# Fitting a minibinder to the surface of VapC

How do we cover a greasy patch of protein when charged side chains stand all around it? Burying hydrocarbon is generally favorable, but a charge that loses its water needs a partner in return. That is the problem posed by this site on VapC, a bacterial ribonuclease, and we approach it through a ranked series of variants of a 72-residue minibinder.

Here is the target: MIFLDTNVVSETLKRTPEPTVLRWLEKHDAELALSTVVIAELAFGISKIRPDERAQRLADGLDAWRSRFAGRIFAFTEEAALSYGELLGEAARAGRPMNAPNGMIAAIARVHSAPLATRNVADFRETGVVLVDPWRG

And here is our starting binder: MRRRPTFDTEEEFLAYYRRAAGKTATPEDVEAMALAWRFFGKRAYLILPDFELDDGWDDYVNYLFDAAYRRR

This is the structural model for those sequences.
Amino acid sequence: MIFLDTNVVSETLKRTPEPTVLRWLEKHDAELALSTVVIAELAFGISKIRPDERAQRLADGLDAWRSRFAGRIFAFTEEAALSYGELLGEAARAGRPMNAPNGMIAAIARVHSAPLATRNVADFRETGVVLVDPWRG
Amino acid sequence: MRRRPTFDTEEEFLAYYRRAAGKTATPEDVEAMALAWRFFGKRAYLILPDFELDDGWDDYVNYLFDAAYRRR
């Protein structure tokens, strides 16, 4: 099981997605998982541009991801919430506060003892989560 | 509102992509579309690039969905 950060998912929504990332996704397909936090971030971005007729382009892409990953979407549960609080508290004590969406994504990955795929490895460093950068393939 | 085509096979999907993209389709772009088909199957048409999107679309997608991009 490998959780996907929002930037990995949104790469597929670009006009010219990076082939290395698409190759990585295809190679690891059976292992991939989505968190509801990533879905929330995508839905928020789509909602922000709703008057823009291109919002439907992004919404169609999100629909393809949700359909493809039916049964592999993991919620921010009570256990994840406890993990999140601990993770952010650890980060704050280390003088490196973490933003809420990143903390929630990392907390879900920790609950499942699963790696996280992200472009922004530095944003998750010191969380104890194993990190993978699909652009480095 | 634009209707997106649907396809039954990878070959039909890629033939459509090459025709729509014309000379702008690099070998790498064609590979990316083949990978999208293998990953999404028949729903790959929902991901298919919209060639009428402006050159700034990819930067805007990064701005919307990549926290590190927003900090730059």

All the structures and binding effects we discuss are computed predictions, not laboratory measurements. Each variant is compared with the baseline, the best design up to that point, and mutations always belong to the binder.

## 1. L48V and D54S

This variant is predicted to bind about as well as the baseline. Binder position 48 hydrogen-bonds to target R57 through its backbone, which valine does too. Serine gives up a salt bridge to target R54, at no evident net cost. We keep the starting design.

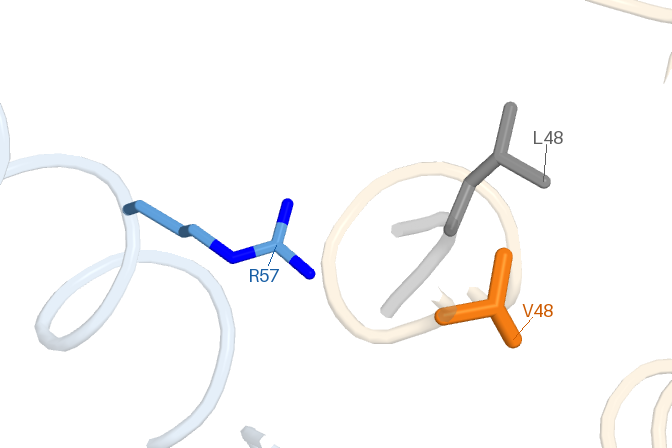
L48V beside target R57, with the old side chain gray, the new one orange and the target residue blue. The close-ups each come from a single predicted structure, whose polar contacts are dashed; a bond that most other predictions lack is treated as absent in the text.

## 2. I47L and A67K

For this pair, predicted affinity is similar to the baseline's. The lysine forms a salt bridge with target E41 and a hydrogen bond with target N102, while binder position 47 loses its backbone hydrogen bond to target R57. New contacts need not add up to a gain, and neither mutation is kept.

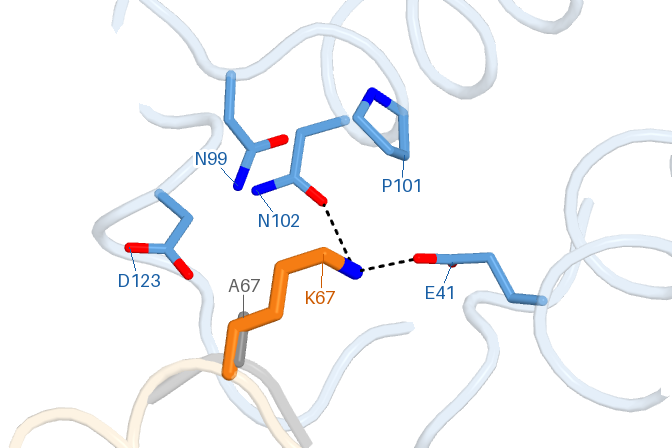
A67K with target E41, N99, P101, N102 and D123.

## 3. Y45S and I47L

Make these mutations, and the baseline is expected to be outperformed. In helix 3, the leucine trades the backbone bond to target R57 for a seat against target G61, while binder R4 gains a salt bridge to target D60. Neither tyrosine nor serine at position 45 steadily touches VapC, so the contacts cannot apportion the credit. We carry both forward.

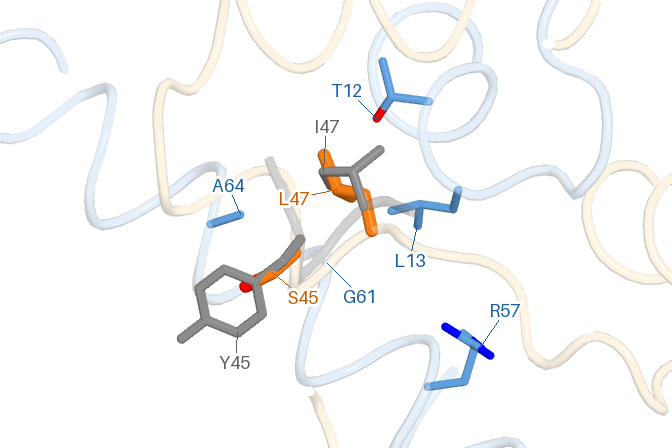
I47L and Y45S with target T12, L13, R57, G61 and A64.

## 4. L35Q and W57L

The computed outcome is a less stable complex. In helix 4, leucine lacks tryptophan's ring NH, so the hydrogen bond to the target's L13 backbone goes, along with contact with its R15 and L58. In helix 2, glutamine lets go of target P19, and binder E31 loses its salt bridge to target R23. Either mutation could be responsible, and we drop both.

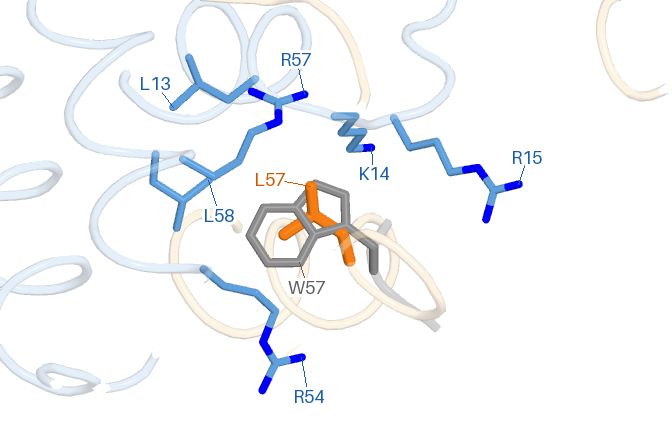
W57L among target L13, K14, R15, R54, R57 and L58.

## 5. E31Q and R38K

With these mutations, the modelled complex seems more loosely bound. Neutral glutamine cannot keep the salt bridge to target R23, and lysine only grazes target E26, where arginine rests against it. Helix 2 plausibly benefits from these oppositely charged partners, so the baseline stands.

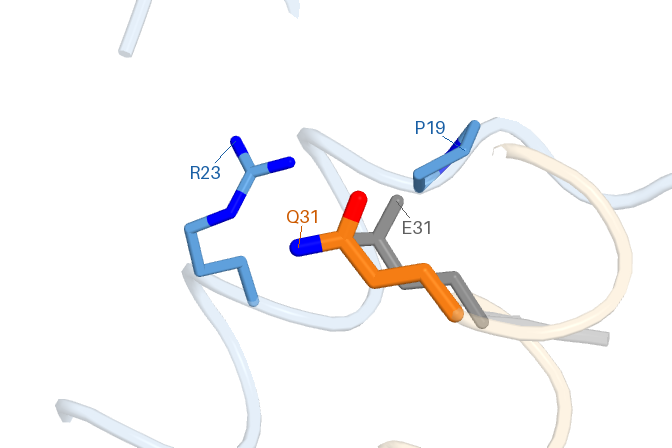
E31Q near target P19 and R23.

## 6. L47M and D58I

This variant is predicted to bind far worse. It cannot be placed reliably on VapC, so we can read only the old contacts. Binder L47 touches target G61, and binder D58 hydrogen-bonds to target T16 and the backbone of target R15 and T16. Isoleucine's side chain cannot make such bonds, a plausible cause, although methionine may contribute. We keep neither.

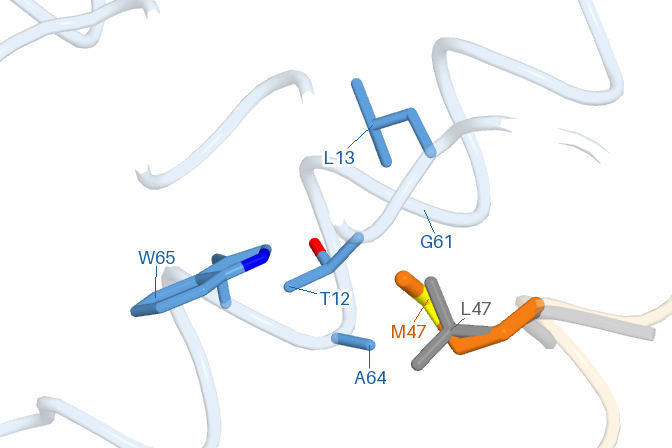
L47M with target T12, L13, G61, A64 and W65.

## 7. W57Y and Y60L

Against the baseline, computed affinity is similar. Tyrosine preserves the hydrogen bond to the target's L13 backbone and most of tryptophan's packing, as an aromatic donor might. Leucine still covers target I49 and also reaches target R54. The baseline stays.

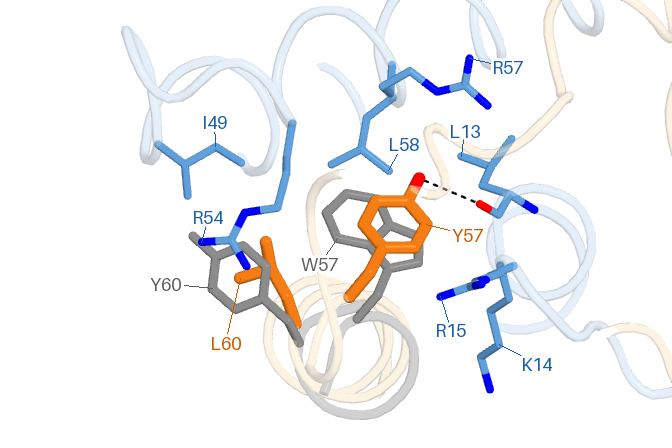
W57Y and Y60L with target L13, K14, R15, I49, R54, R57 and L58.

## 8. R38H

If we make R38H, the baseline is expected to remain the better binder. Arginine lies against target E26, and the shorter, mostly neutral histidine may suit that acid less well. With no dependable placement of the variant, this is only an inference. We retain arginine.

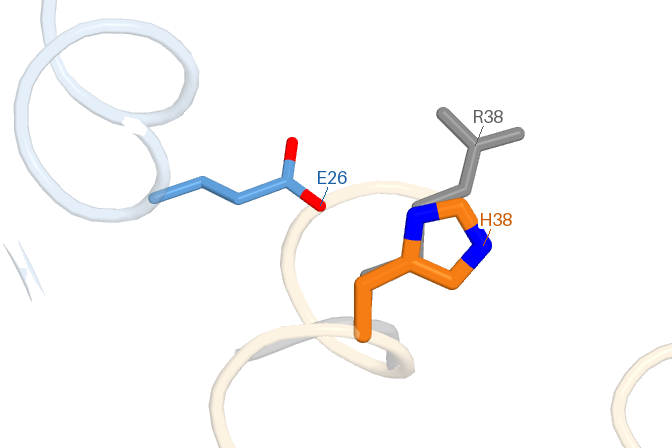
R38H beside target E26.

## 9. A36I

The predicted outcome of A36I is a greatly stabilized complex. Alanine at this helix 2 position makes no lasting contact, whereas isoleucine reaches target T12 and L22. Binder L47 also settles against target T12, and binder F39 against target R68. The larger hydrophobic side chain probably fills an unused space, and it joins the baseline.

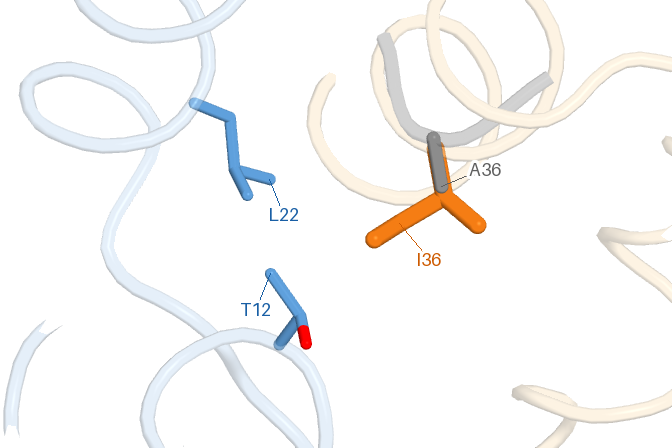
A36I with target T12 and L22.

## 10. Y60L and D66N

With this pair, the modelled complex seems just as tightly bound. Leucine touches target I49 and R54, as tyrosine does. In the loop after helix 4, asparagine loses contact with target N7 but keeps the hydrogen bond to target N120, which apparently needs no charge. Neither is adopted.

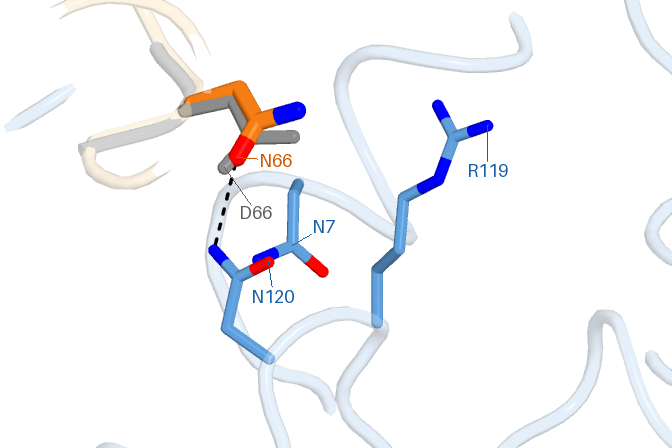
D66N near target N7, R119 and N120.

## 11. V61I

The V61I variant is predicted to bind about equally well. Both side chains sit against target S10 and K14, so the extra carbon on helix 4 finds no new partner. We stay with valine.

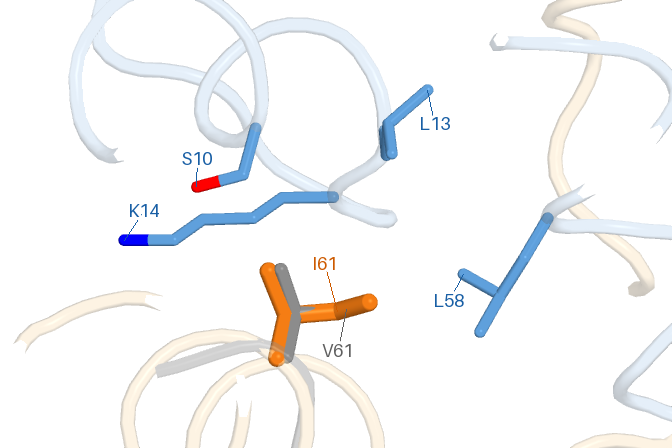
V61I with target S10, L13, K14 and L58.

## 12. M1H and E28R

Here, predicted affinity is higher than the baseline's. Binder E28, in helix 2, sits near another acid, target E18. Arginine turns that likely repulsion into a salt bridge while still touching target P19. Binder position 1 has no stable contact either way, so the charge reversal is the likelier explanation, though it is not tested alone. Both go forward.

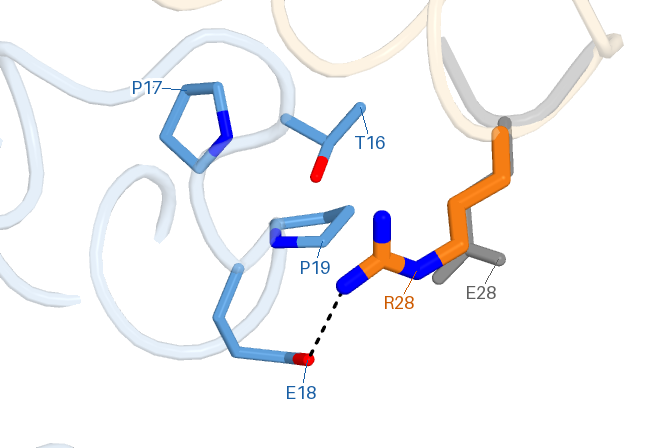
E28R beside target T16, P17, E18 and P19.

## 13. M33G and L35V

Make these mutations, and the baseline is expected to be by far the better binder. Glycine abandons target P17, and valine loses target P19 and R23 while picking up target E26. Both residues also favor helices less than those they replace, so helix 2 itself may suffer. We discard the pair.

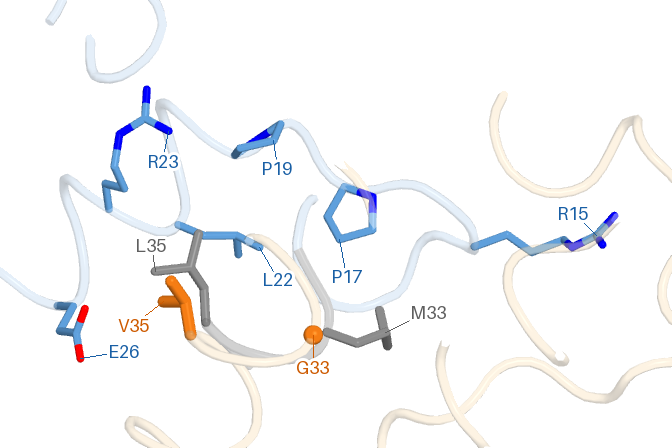
M33G and L35V with target R15, P17, P19, L22, R23 and E26.

## 14. R43P and W57D

The computed outcome is essentially unchanged stability. Yet proline forfeits a hydrogen bond to target S67, and aspartate holds none of tryptophan's contacts. Binder Y60 and L64 do gain contact with target L58 and G45, respectively, but that hardly explains such tolerance. The baseline is kept.

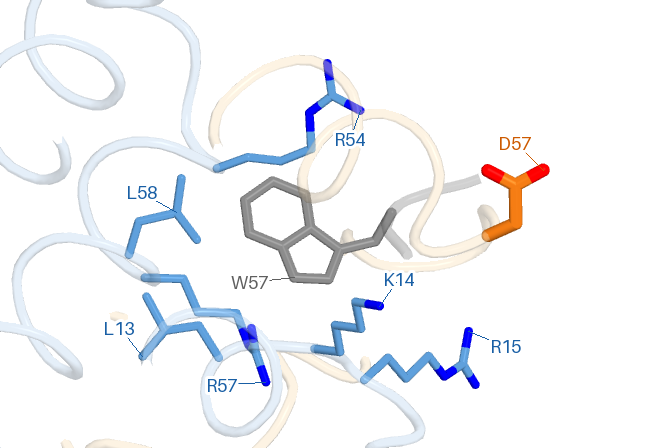
W57D among target L13, K14, R15, R54, R57 and L58.

## 15. L47P

With L47P, the modelled complex seems more loosely bound. Leucine rests on target T12, whereas proline merely brushes it and target L13. Lacking a backbone NH, proline may also distort helix 3, which would fit binder R43 slipping off target A64. Leucine stays.

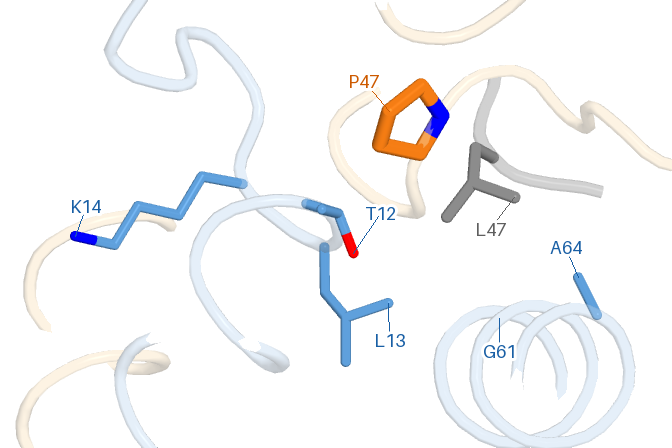
L47P with target T12, L13, K14, G61 and A64.

## 16. E31K and F39W

This variant is predicted to bind worse. Lysine removes the salt bridge to target R23. Tryptophan keeps phenylalanine's contacts, including target L25, L32, W65 and F69, and adds a hydrogen bond to target D29. The lost bridge is therefore a suspect, as in variant 5, though neither variant isolates it. Both mutations are dropped.

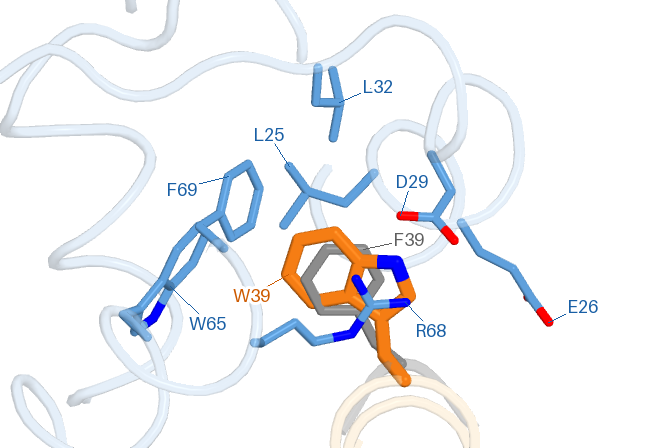
F39W among target L25, E26, D29, L32, W65, R68 and F69.

## What VapC asks of a binder

The best design overall is variant 12, which carries M1H, E28R, A36I, Y45S and I47L. It is predicted to bind far better than the start, with a confidently modelled interface.

Its sequence is: HRRRPTFDTEEEFLAYYRRAAGKTATPRDVEAMALIWRFFGKRASLLLPDFELDDGWDDYVNYLFDAAYRRR

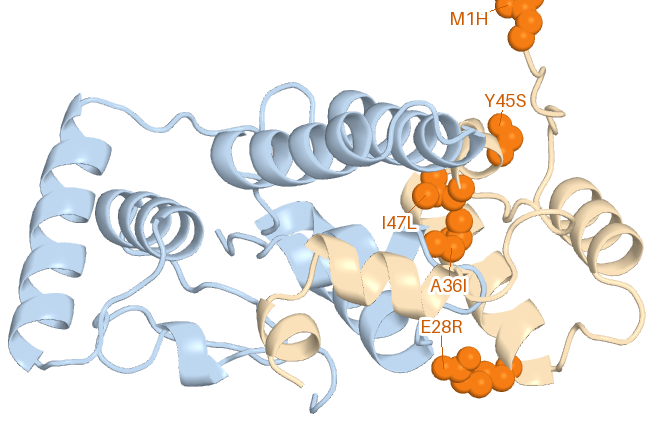
The final complex, with the target pale blue, the binder pale orange and side chains that differ from the start as orange spheres.

The predictions favor a well-filled hydrophobic face on helix 2. The clearest evidence is for binder I36, against target T12 and L22. Around it, binder M33 and L35 cover target P17 and P19, and binder F39 and F40 gather around target W65. Alongside that face, they favor complementary charges: binder R28, E31 and R38 opposite target E18, R23 and E26, respectively.

In helix 3, they prefer leucine to proline at binder position 47. In helix 4, the modelled interface uses a hydrogen-bond acceptor, binder D58, at the target's R15–T16 loop, and the untested binder F65 against target L42 and L58. Binder positions 57, 60 and 61 accept some substitutions, even though W57 looks indispensable from its contacts.

What should we avoid? Remembering that many mutations come in pairs, the predictions argue against trimming helix 2's hydrophobic side chains or making them polar, disturbing its charge partners, and offering hydrocarbon where the target's backbone needs a hydrogen bond.